Side-chain choices in a nanobody against a cupin domain

The target is a cupin type-2 domain-containing protein, and the sequence used here may be a single domain of it.

Target sequence: MVWGFFISVGILYIFVRQYYVMNLSDIPSKEIMPGYHGKLVHSENMSIAFWTVEEGAEVPEHSHMNEQIMHIRQGRFEFTLDGNTKIYEANDIVIIPPHSPHSGKALTPCKLIDVFSPVREAYR

Starting nanobody (VHH) sequence: EVQLVESGGGLVQPGRSLTLSCAASGFPVSSYVTGWYRQAPGKQRELVAAIFGSMARYADSVKGRFTISRDNAKNSIYLQMNSLRPEDTALYYCAAKDFVTGERYWGQGTQVTVSS

The predicted pose of the binder on its target:
């Protein structure tokens, strides 16, 4: 019984741990607006976007129900959140609450990571 | 009410040029991702060019020949089409995407025919 339980739990644990494994180099890039190139990954409850943003590229002001975390990996990114504009640089992290208007402009070539919860359906 | 009205289409000979215009009303073109799509008979509608801010994107088939531009004062978008080819023959649509709602708006289309 205890041995059978551990084996059954182990088998279930193995099945739960059989995740879809992706490599970023295998994910096709999409240009979803001029100068915004993204590799997009969606799980059951979350989305992550790996952005390569050309210098001068902008994202229009918008909002969405998703909570978003934006990480600046590289470059200088001018970002407006709830009417407040700041320039963010490498390793800055911005938490964007649901329904908060935001817009952005790359002042240099930028690399960004965005995480969304729930799934960002507009990017599927 | 959002409206997009295309003009400037017509019949032209190969190698010639044509300028398409799109007058927008009901929204400022500076606040939307705007562009041009085209649809040839029996084919799917395809992106030709898009613009937002100072950045433009082009389909590979038109790079170097077509130029998209925007005039915020006239609330208008243009497509300069140079070195036209028979395969550019299509119905050309002006389009705008509202990033707040996710909706796309389309004009009625203007026909471009490139033929000897």
């Amino acid at each position: 019984m205890v041995w059978g339980f551990f084996i059954s739990v182990g088998i279930l644990y193995i099945f739960v741990r059989q995740y879809y494994v992706m490599n970023l180099s295998d994910i096709p890039s999409k240009e979803i607006m001029p100068g915004y190139h993204g590799k997009l990954v969606h799980s059951e409850n979350m989305s992550i976007a790996f952005w390569t943003v050309e210098e001068g590229a902008e994202v229009p002001e918008h909002s969405h129900m998703n909570e978003q975390i934006m990480h600046i990996r590289q470059g200088r990114f001018e970002f407006t959140l709830d009417g407040n504009t700041k320039i963010y640089e490498a390793n800055d992290i911005v938490i964007i609450p649901p329904h908060s208007p935001h817009s952005g402009k790359a002042l240099t070539p930028c690399k960004l990571i965005d995480v969304f919860s729930p799934v960002r359906e507009a990017y599927r | 009410e959002v409206q997009l009205v295309e003009s400037g289409g017509g019949l032209v000979q190969p190698g010639r040029s044509l300028t398409l215009s799109c007058a927008a009303s009901g929204f400022p073109v500076s606040s939307y991702v705007t562009g041009w799509y085209r649809q040839a008979p029996g084919k799917q509608r395809e992106l030709v060019a898009a613009i937002f801010g100072s950045m433009a994107r082009y389909a590979d088939s038109v790079k170097g020949r077509f130029t998209i531009s925007r005039d915020n004062a006239k609330n208008s978008i243009y497509l300069q089409m140079n070195s036209l080819r028979p395969e550019d023959t299509a119905l050309y649509y002006c389009a705008a995407k509202d990033f707040v709602t996710g909706e796309r708006y389309w004009g009625q289309g203007t026909q471009v025919t490139v033929s000897s």

The site on the target has a nonpolar middle, formed by Met33, Pro34, Val59 and Pro60 where two strands run into loops. Around it lie the acidic target residues Glu31, Glu54 and Glu58, along with His62 and Arg120 in loops and Ala122 and Tyr123 in a helix. Numbering is sequential along each chain and follows no antibody scheme.

In the starting binder, Val33 of CDR1 and Phe99 of CDR3 rest on target Met33 and Pro60. CDR2 supplies Phe52, Met55 and Arg57. Each round makes one substitution in the template, meaning the best design so far, and every substitution is in the binder. Nothing here is measured in a laboratory: the structures and all effects on binding are model predictions.

Problem: What does threonine in place of Met55, in CDR2, do?

Solution: Predicted affinity decreases, so methionine stays. It lies against target Pro34, Gly56 and Ala57, a surface that short, branched threonine may be unable to cover. The variant cannot be placed reliably on the target, so its contacts are unknown.

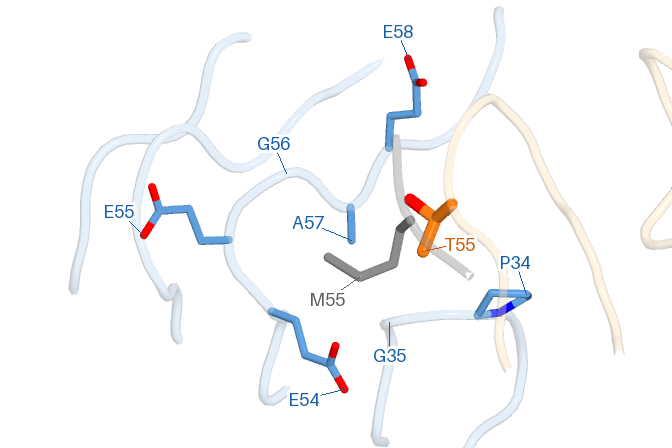
Threonine (orange) in place of binder Met55 (gray), with target residues in blue, including Pro34, Gly56 and Ala57. Here and below, any dashes link polar atoms that lie close in one sampled model; the description keeps to bonds found in a majority of the models.

Problem: How does glutamine in place of Met55 compare with the template?

Solution: It is computed to be strongly unfavorable and is set aside. Again, no dependable bound arrangement emerges. Glutamine has roughly the reach of methionine but ends in a polar amide, which suggests that length alone does not satisfy the surface around target Pro34 and Ala57.

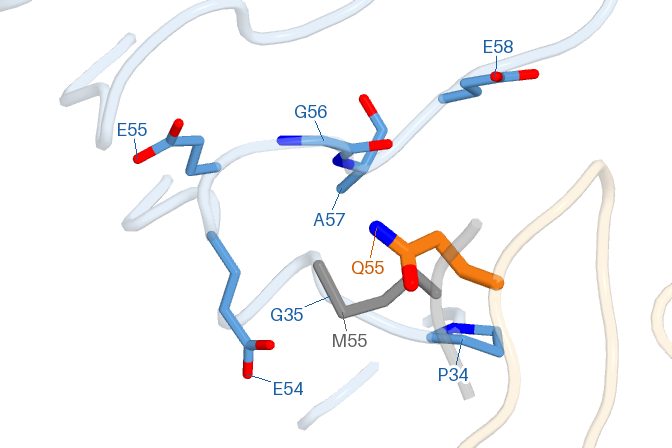
Glutamine in place of binder Met55, near target Pro34, Gly56 and Ala57.

Problem: What follows from asparagine in place of Ser31, in CDR1?

Solution: Predicted affinity is about the same, and serine remains. Serine only grazes target Pro60, and asparagine finds no lasting partner. Elsewhere, binder Ser54 and Val100 gain backbone hydrogen bonds to target Glu58 and Arg120, respectively, with no evident net benefit.

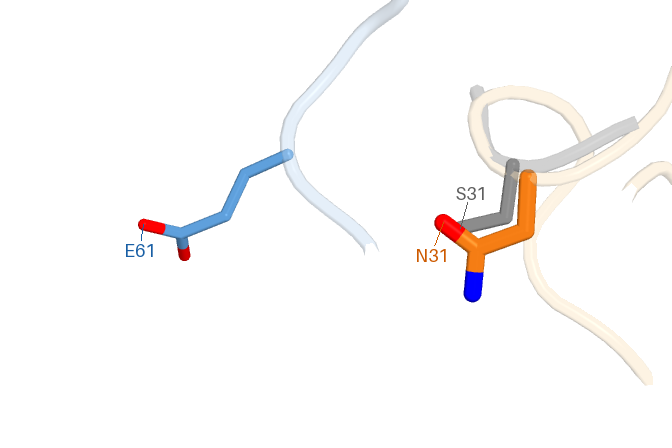
Asparagine in place of binder Ser31 near target Glu61, with the earlier binder superimposed on the new pose.

Problem: And tyrosine in place of Ser31?

Solution: This round is computed to be neutral, leaving the template as it is. Despite its size, the ring just brushes target Pro60, as serine does. The position seems too peripheral for extra bulk to matter.

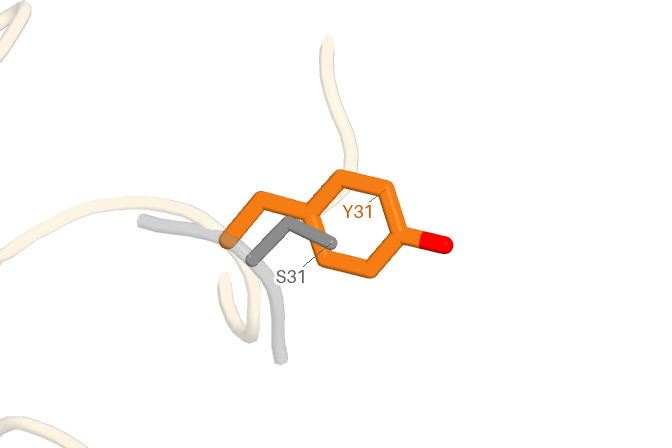
Tyrosine in place of binder Ser31, with no target residue near enough to show.

Problem: In CDR3, what is the effect of arginine in place of Phe99?

Solution: Predicted affinity decreases sharply, and phenylalanine is kept. Its ring covers target Met33 and Pro60, whereas the arginine variant has no trustworthy modelled position. A likely reason is the cost of taking a charged group out of water and pressing it against nonpolar side chains.

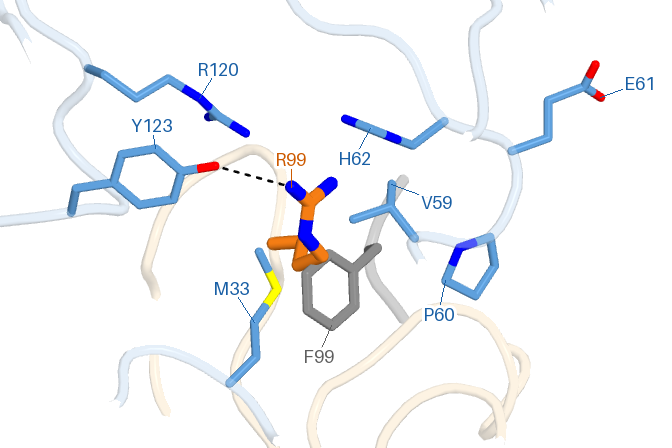
Arginine in place of binder Phe99, among target Met33, Val59, Pro60, His62 and Arg120.

Problem: How does lysine in place of Arg57, in CDR2, fare?

Solution: Predicted affinity increases, and Lys57 enters the template. Both side chains lie against target Glu31 and Pro34, but the salt bridge moves from target Glu31 to Glu54. Binder Val33 also gains contact with target Pro34, binder Phe99 meets target Tyr123, and binder Lys97 forms a hydrogen bond to the backbone of target Ile32. The slimmer charged tip may let the whole interface settle differently.

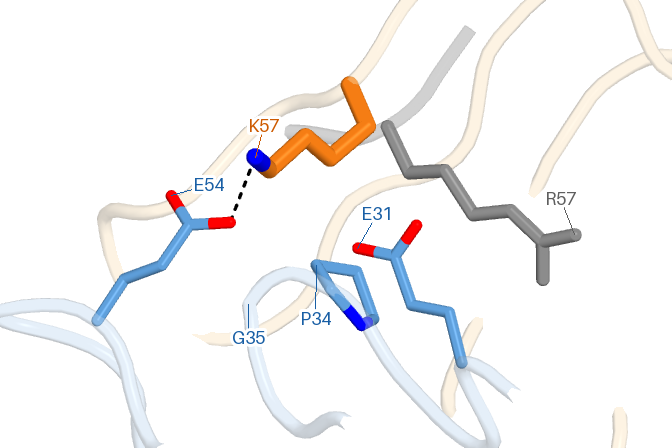
Lysine in place of binder Arg57, beside target Glu31, Pro34 and Glu54.

Problem: What happens with tyrosine in place of Gly102, in CDR3?

Solution: Predicted affinity hardly moves, so glycine stays. Glycine scarcely reaches target Ala122, while tyrosine lies against both it and target Ile32. Binder Lys57 adds a salt bridge to target Glu31, but binder Met55 loses target Gly56 and binder Phe99 loses target Tyr123. The gains and losses may cancel.

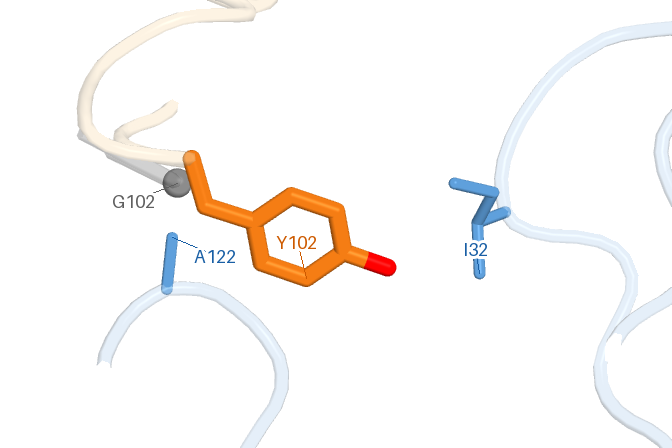
Tyrosine in place of binder Gly102, with target Ile32 and Ala122.

Problem: Does arginine in place of Lys97, also in CDR3, make a difference?

Solution: The substitution is computed to be neutral and is not carried forward. Both long, basic side chains donate a hydrogen bond to the backbone of target Ile32, so they appear to do the same job.

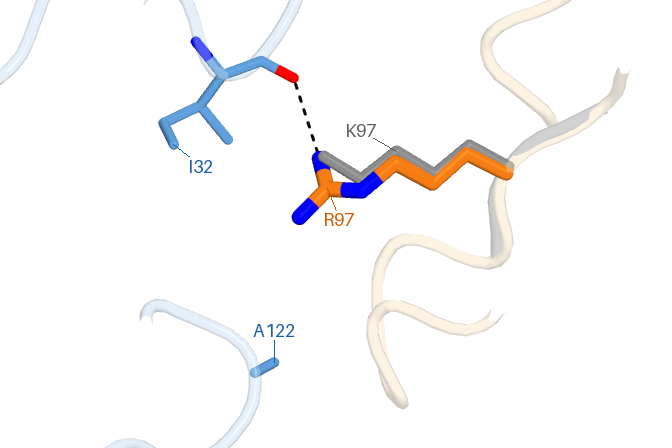
Arginine in place of binder Lys97, near target Ile32 and Ala122.

Problem: What does alanine in place of Val33, in CDR1, bring?

Solution: Predicted affinity holds about level, and valine remains. In this template valine sits against target Pro34. Alanine meets target Met33 instead, as binder Phe52 now does too. One small nonpolar contact seems to stand in for another.

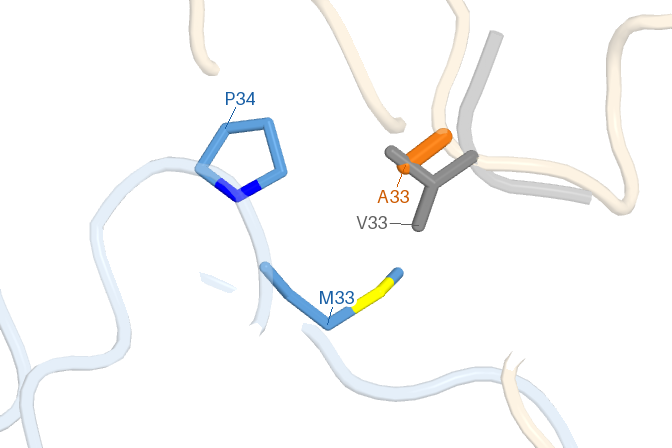
Alanine in place of binder Val33, beside target Met33 and Pro34.

Problem: How does the design respond to leucine in place of Gly53, in CDR2?

Solution: The substitution is computed to be unfavorable and is dropped. Glycine only skims target Glu58, whereas leucine covers target Glu58, Val59 and Pro60. Binder Ser54 and Lys57 gain polar contacts as well. However, binder Phe52 gives up target Glu58 and Val59 for Met33, and binder Val33 loses target Pro34. Leucine may be displacing its neighbor from surface that is already well used.

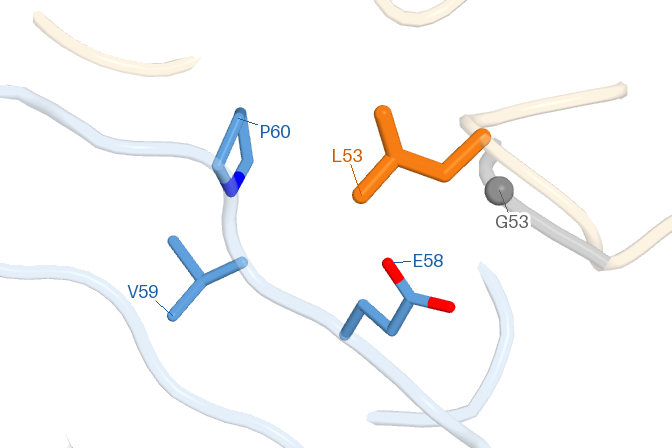
Leucine in place of binder Gly53, along target Glu58, Val59 and Pro60.

Problem: What about histidine in place of Lys57?

Solution: Predicted affinity decreases, so lysine is retained. Histidine still lies against target Glu31 and Pro34 and makes a hydrogen bond to that glutamate. The salt bridge to target Glu54 disappears, however, as does the bond from binder Lys97 to target Ile32. Shorter and mostly uncharged, histidine is probably a poorer partner for this acidic edge.

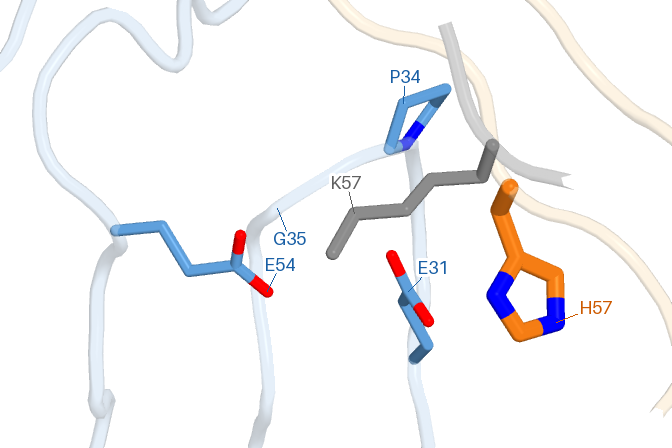
Histidine in place of binder Lys57, with target Glu31, Pro34 and Glu54.

Problem: Back in CDR1, what comes of aspartate in place of Ser31?

Solution: There is a large decrease in predicted affinity, and serine stays. Aspartate makes no stable contact where serine grazes target Pro60. Among other shifts, binder Val33, Phe52 and Lys97 lose their contacts with target Pro34, Glu58 and Ile32, respectively. Since asparagine and tyrosine are tolerated, the likely culprit is negative charge, repelled by target Glu61 and other acids nearby.

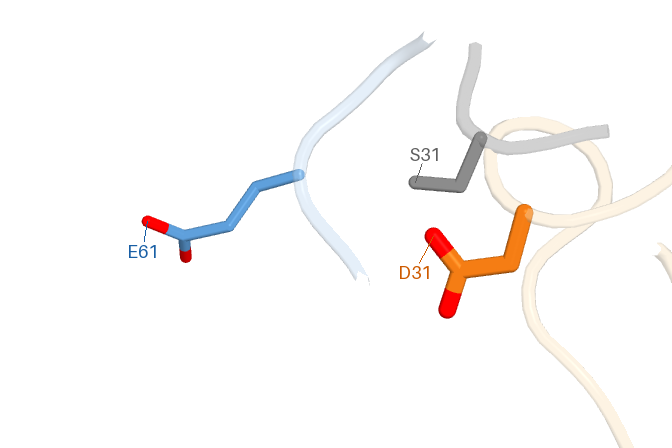
Aspartate in place of binder Ser31, near target Glu61.

Problem: What is the result of alanine in place of Gly102?

Solution: Predicted affinity is essentially unchanged, as is the template. The added methyl group makes fuller contact with target Ala122, and binder Lys57 gains a salt bridge to target Glu31, while binder Met55 loses target Gly56. This looks like an even trade.

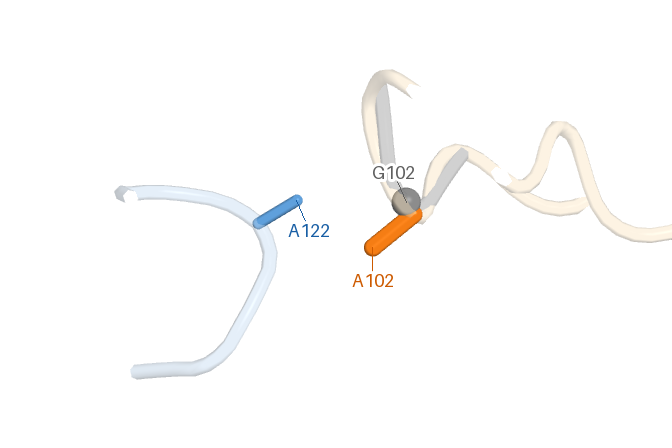
Alanine in place of binder Gly102, beside target Ala122.

Problem: How does leucine in place of Phe52, in CDR2, turn out?

Solution: It is computed to be favorable, and Leu52 joins Lys57 in the template. Phenylalanine spreads over target Pro34, Glu58, Val59 and Pro60, while leucine settles on target Met33, Pro34 and Pro60. Binder Lys57 adds the salt bridge to target Glu31. The smaller aliphatic side chain may fit the nonpolar middle well enough to outweigh the losses: binder Lys97 no longer bonds to target Ile32, and binder Phe99 leaves target Val59 and Tyr123.

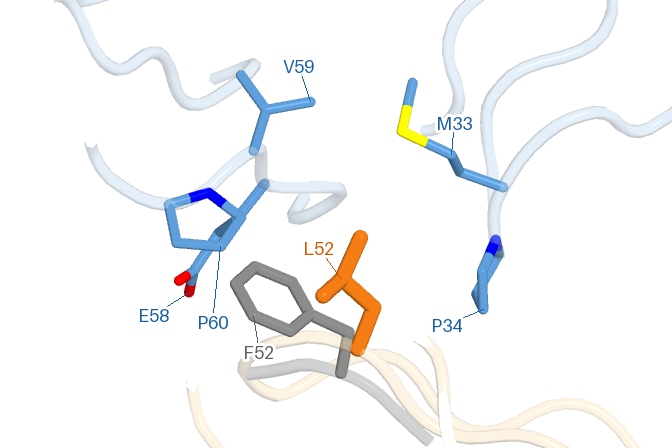
Leucine in place of binder Phe52, with target Met33, Pro34, Glu58, Val59 and Pro60.

Problem: What does tryptophan in place of Val33 do?

Solution: Predicted affinity decreases steeply, so valine is kept. Valine now touches both target Met33 and Pro34, but tryptophan retains only the proline. Given that alanine is tolerated in an earlier template, the double ring is probably too large for this space.

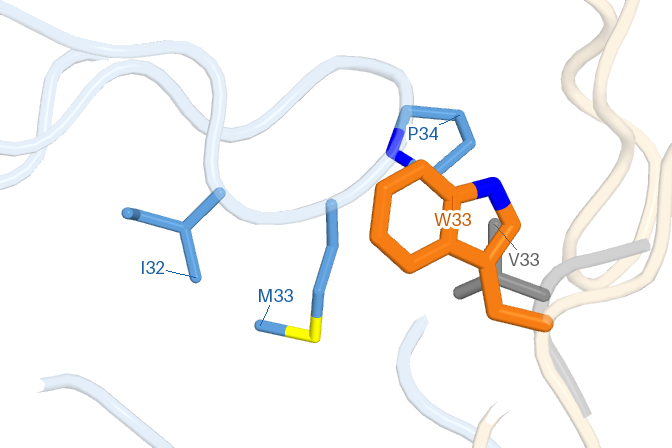
Tryptophan in place of binder Val33, near target Ile32, Met33 and Pro34.

Problem: Where does leucine in place of Met55 leave the design?

Solution: This substitution is computed to be unfavorable, and methionine stays. Both residues rest on target Pro34 and Ala57, so the contacts do not explain the difference. Together with the threonine and glutamine results, it hints at a need for a side chain that is both nonpolar and unbranched.

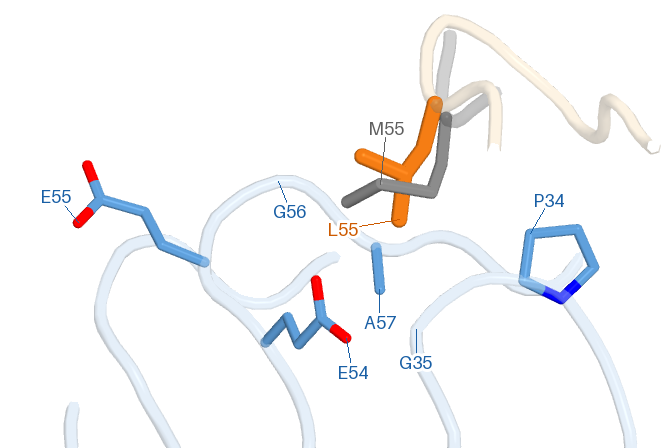
Leucine in place of binder Met55, beside target Pro34, Glu54 and Ala57.

Problem: With Leu52 in the template, how does tyrosine in place of Gly102 fare?

Solution: This time predicted affinity decreases, and glycine remains. Tyrosine again lies on target Ile32 and Ala122, where glycine makes little contact, and binder Lys97 regains its bond to target Ile32. But binder Phe99 loses a backbone hydrogen bond to target Arg120, which may account for the cost. The same substitution can behave differently once the template changes.

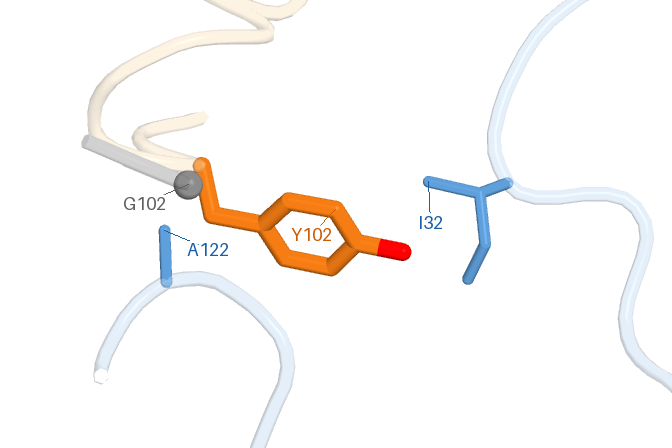
Tyrosine in place of binder Gly102, next to target Ile32 and Ala122.

Problem: What is the effect of phenylalanine in place of Lys97?

Solution: Predicted affinity increases greatly, and Phe97 is carried forward. Lysine in this template only brushes target Ile32, and phenylalanine touches target Ile32 and Ala122 just as lightly. Binder Phe99 regains contact with target Val59. These modest changes do not explain so large an effect. Possibly the ring supports the CDR3 loop, or removes a charge left without a partner near nonpolar surface.

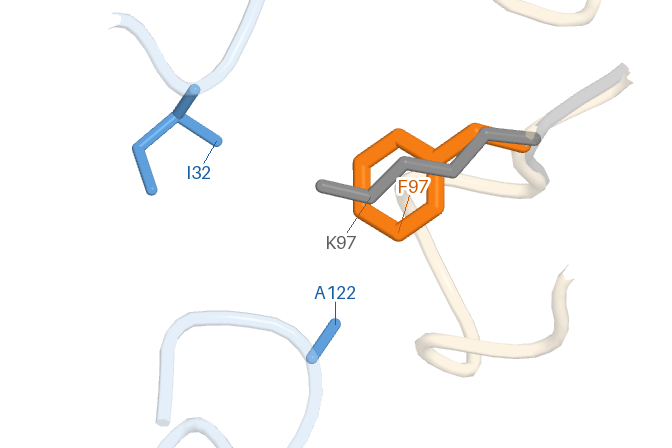
Phenylalanine in place of binder Lys97, near target Ile32 and Ala122.

The best design of the series has leucine in place of Phe52, lysine in place of Arg57 and phenylalanine in place of Lys97. It is computed to be far more favorable than the start, and its interface is modelled with confidence.

Final sequence: EVQLVESGGGLVQPGRSLTLSCAASGFPVSSYVTGWYRQAPGKQRELVAAILGSMAKYADSVKGRFTISRDNAKNSIYLQMNSLRPEDTALYYCAAFDFVTGERYWGQGTQVTVSS

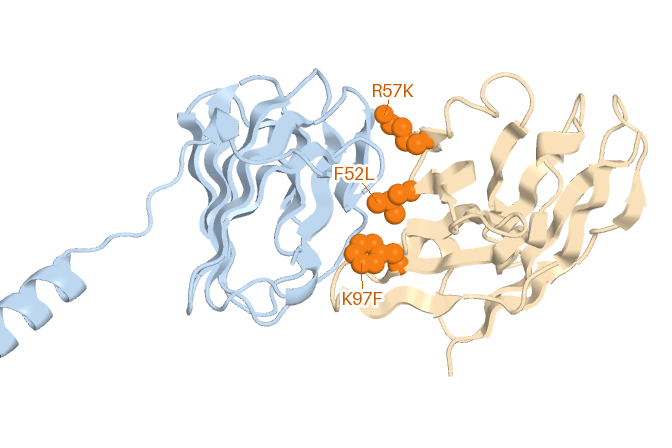
The whole final complex, with the target in pale blue, the binder in pale orange and the side chains that differ from the start as orange spheres.

For this target, the predictions favor nonpolar side chains of well-matched size over the middle of the site. Binder Val33 and Leu52 cover target Met33 and Pro34, with the leucine also reaching target Pro60. The ring of binder Phe99 spans target Met33, Val59, Pro60 and His62. Flexible methionine is preferred at binder position 55, and phenylalanine at position 97 despite its light contact.

Around the edge, the predictions favor lysine at binder position 57, pairing with target Glu31 and Glu54. Hydrogen bonds complete the modelled interface: binder Ser54 to target Glu58, and backbone bonds from binder Phe99 and Val100 to target Arg120.

The binder choices computed to be worth avoiding are negative charge at position 31, a bulky ring at 33, leucine at 53, polar or branched side chains at 55, histidine at 57 and arginine at 99. Glycine is sufficient at positions 53 and 102, where larger residues touch more of the target without increasing predicted affinity.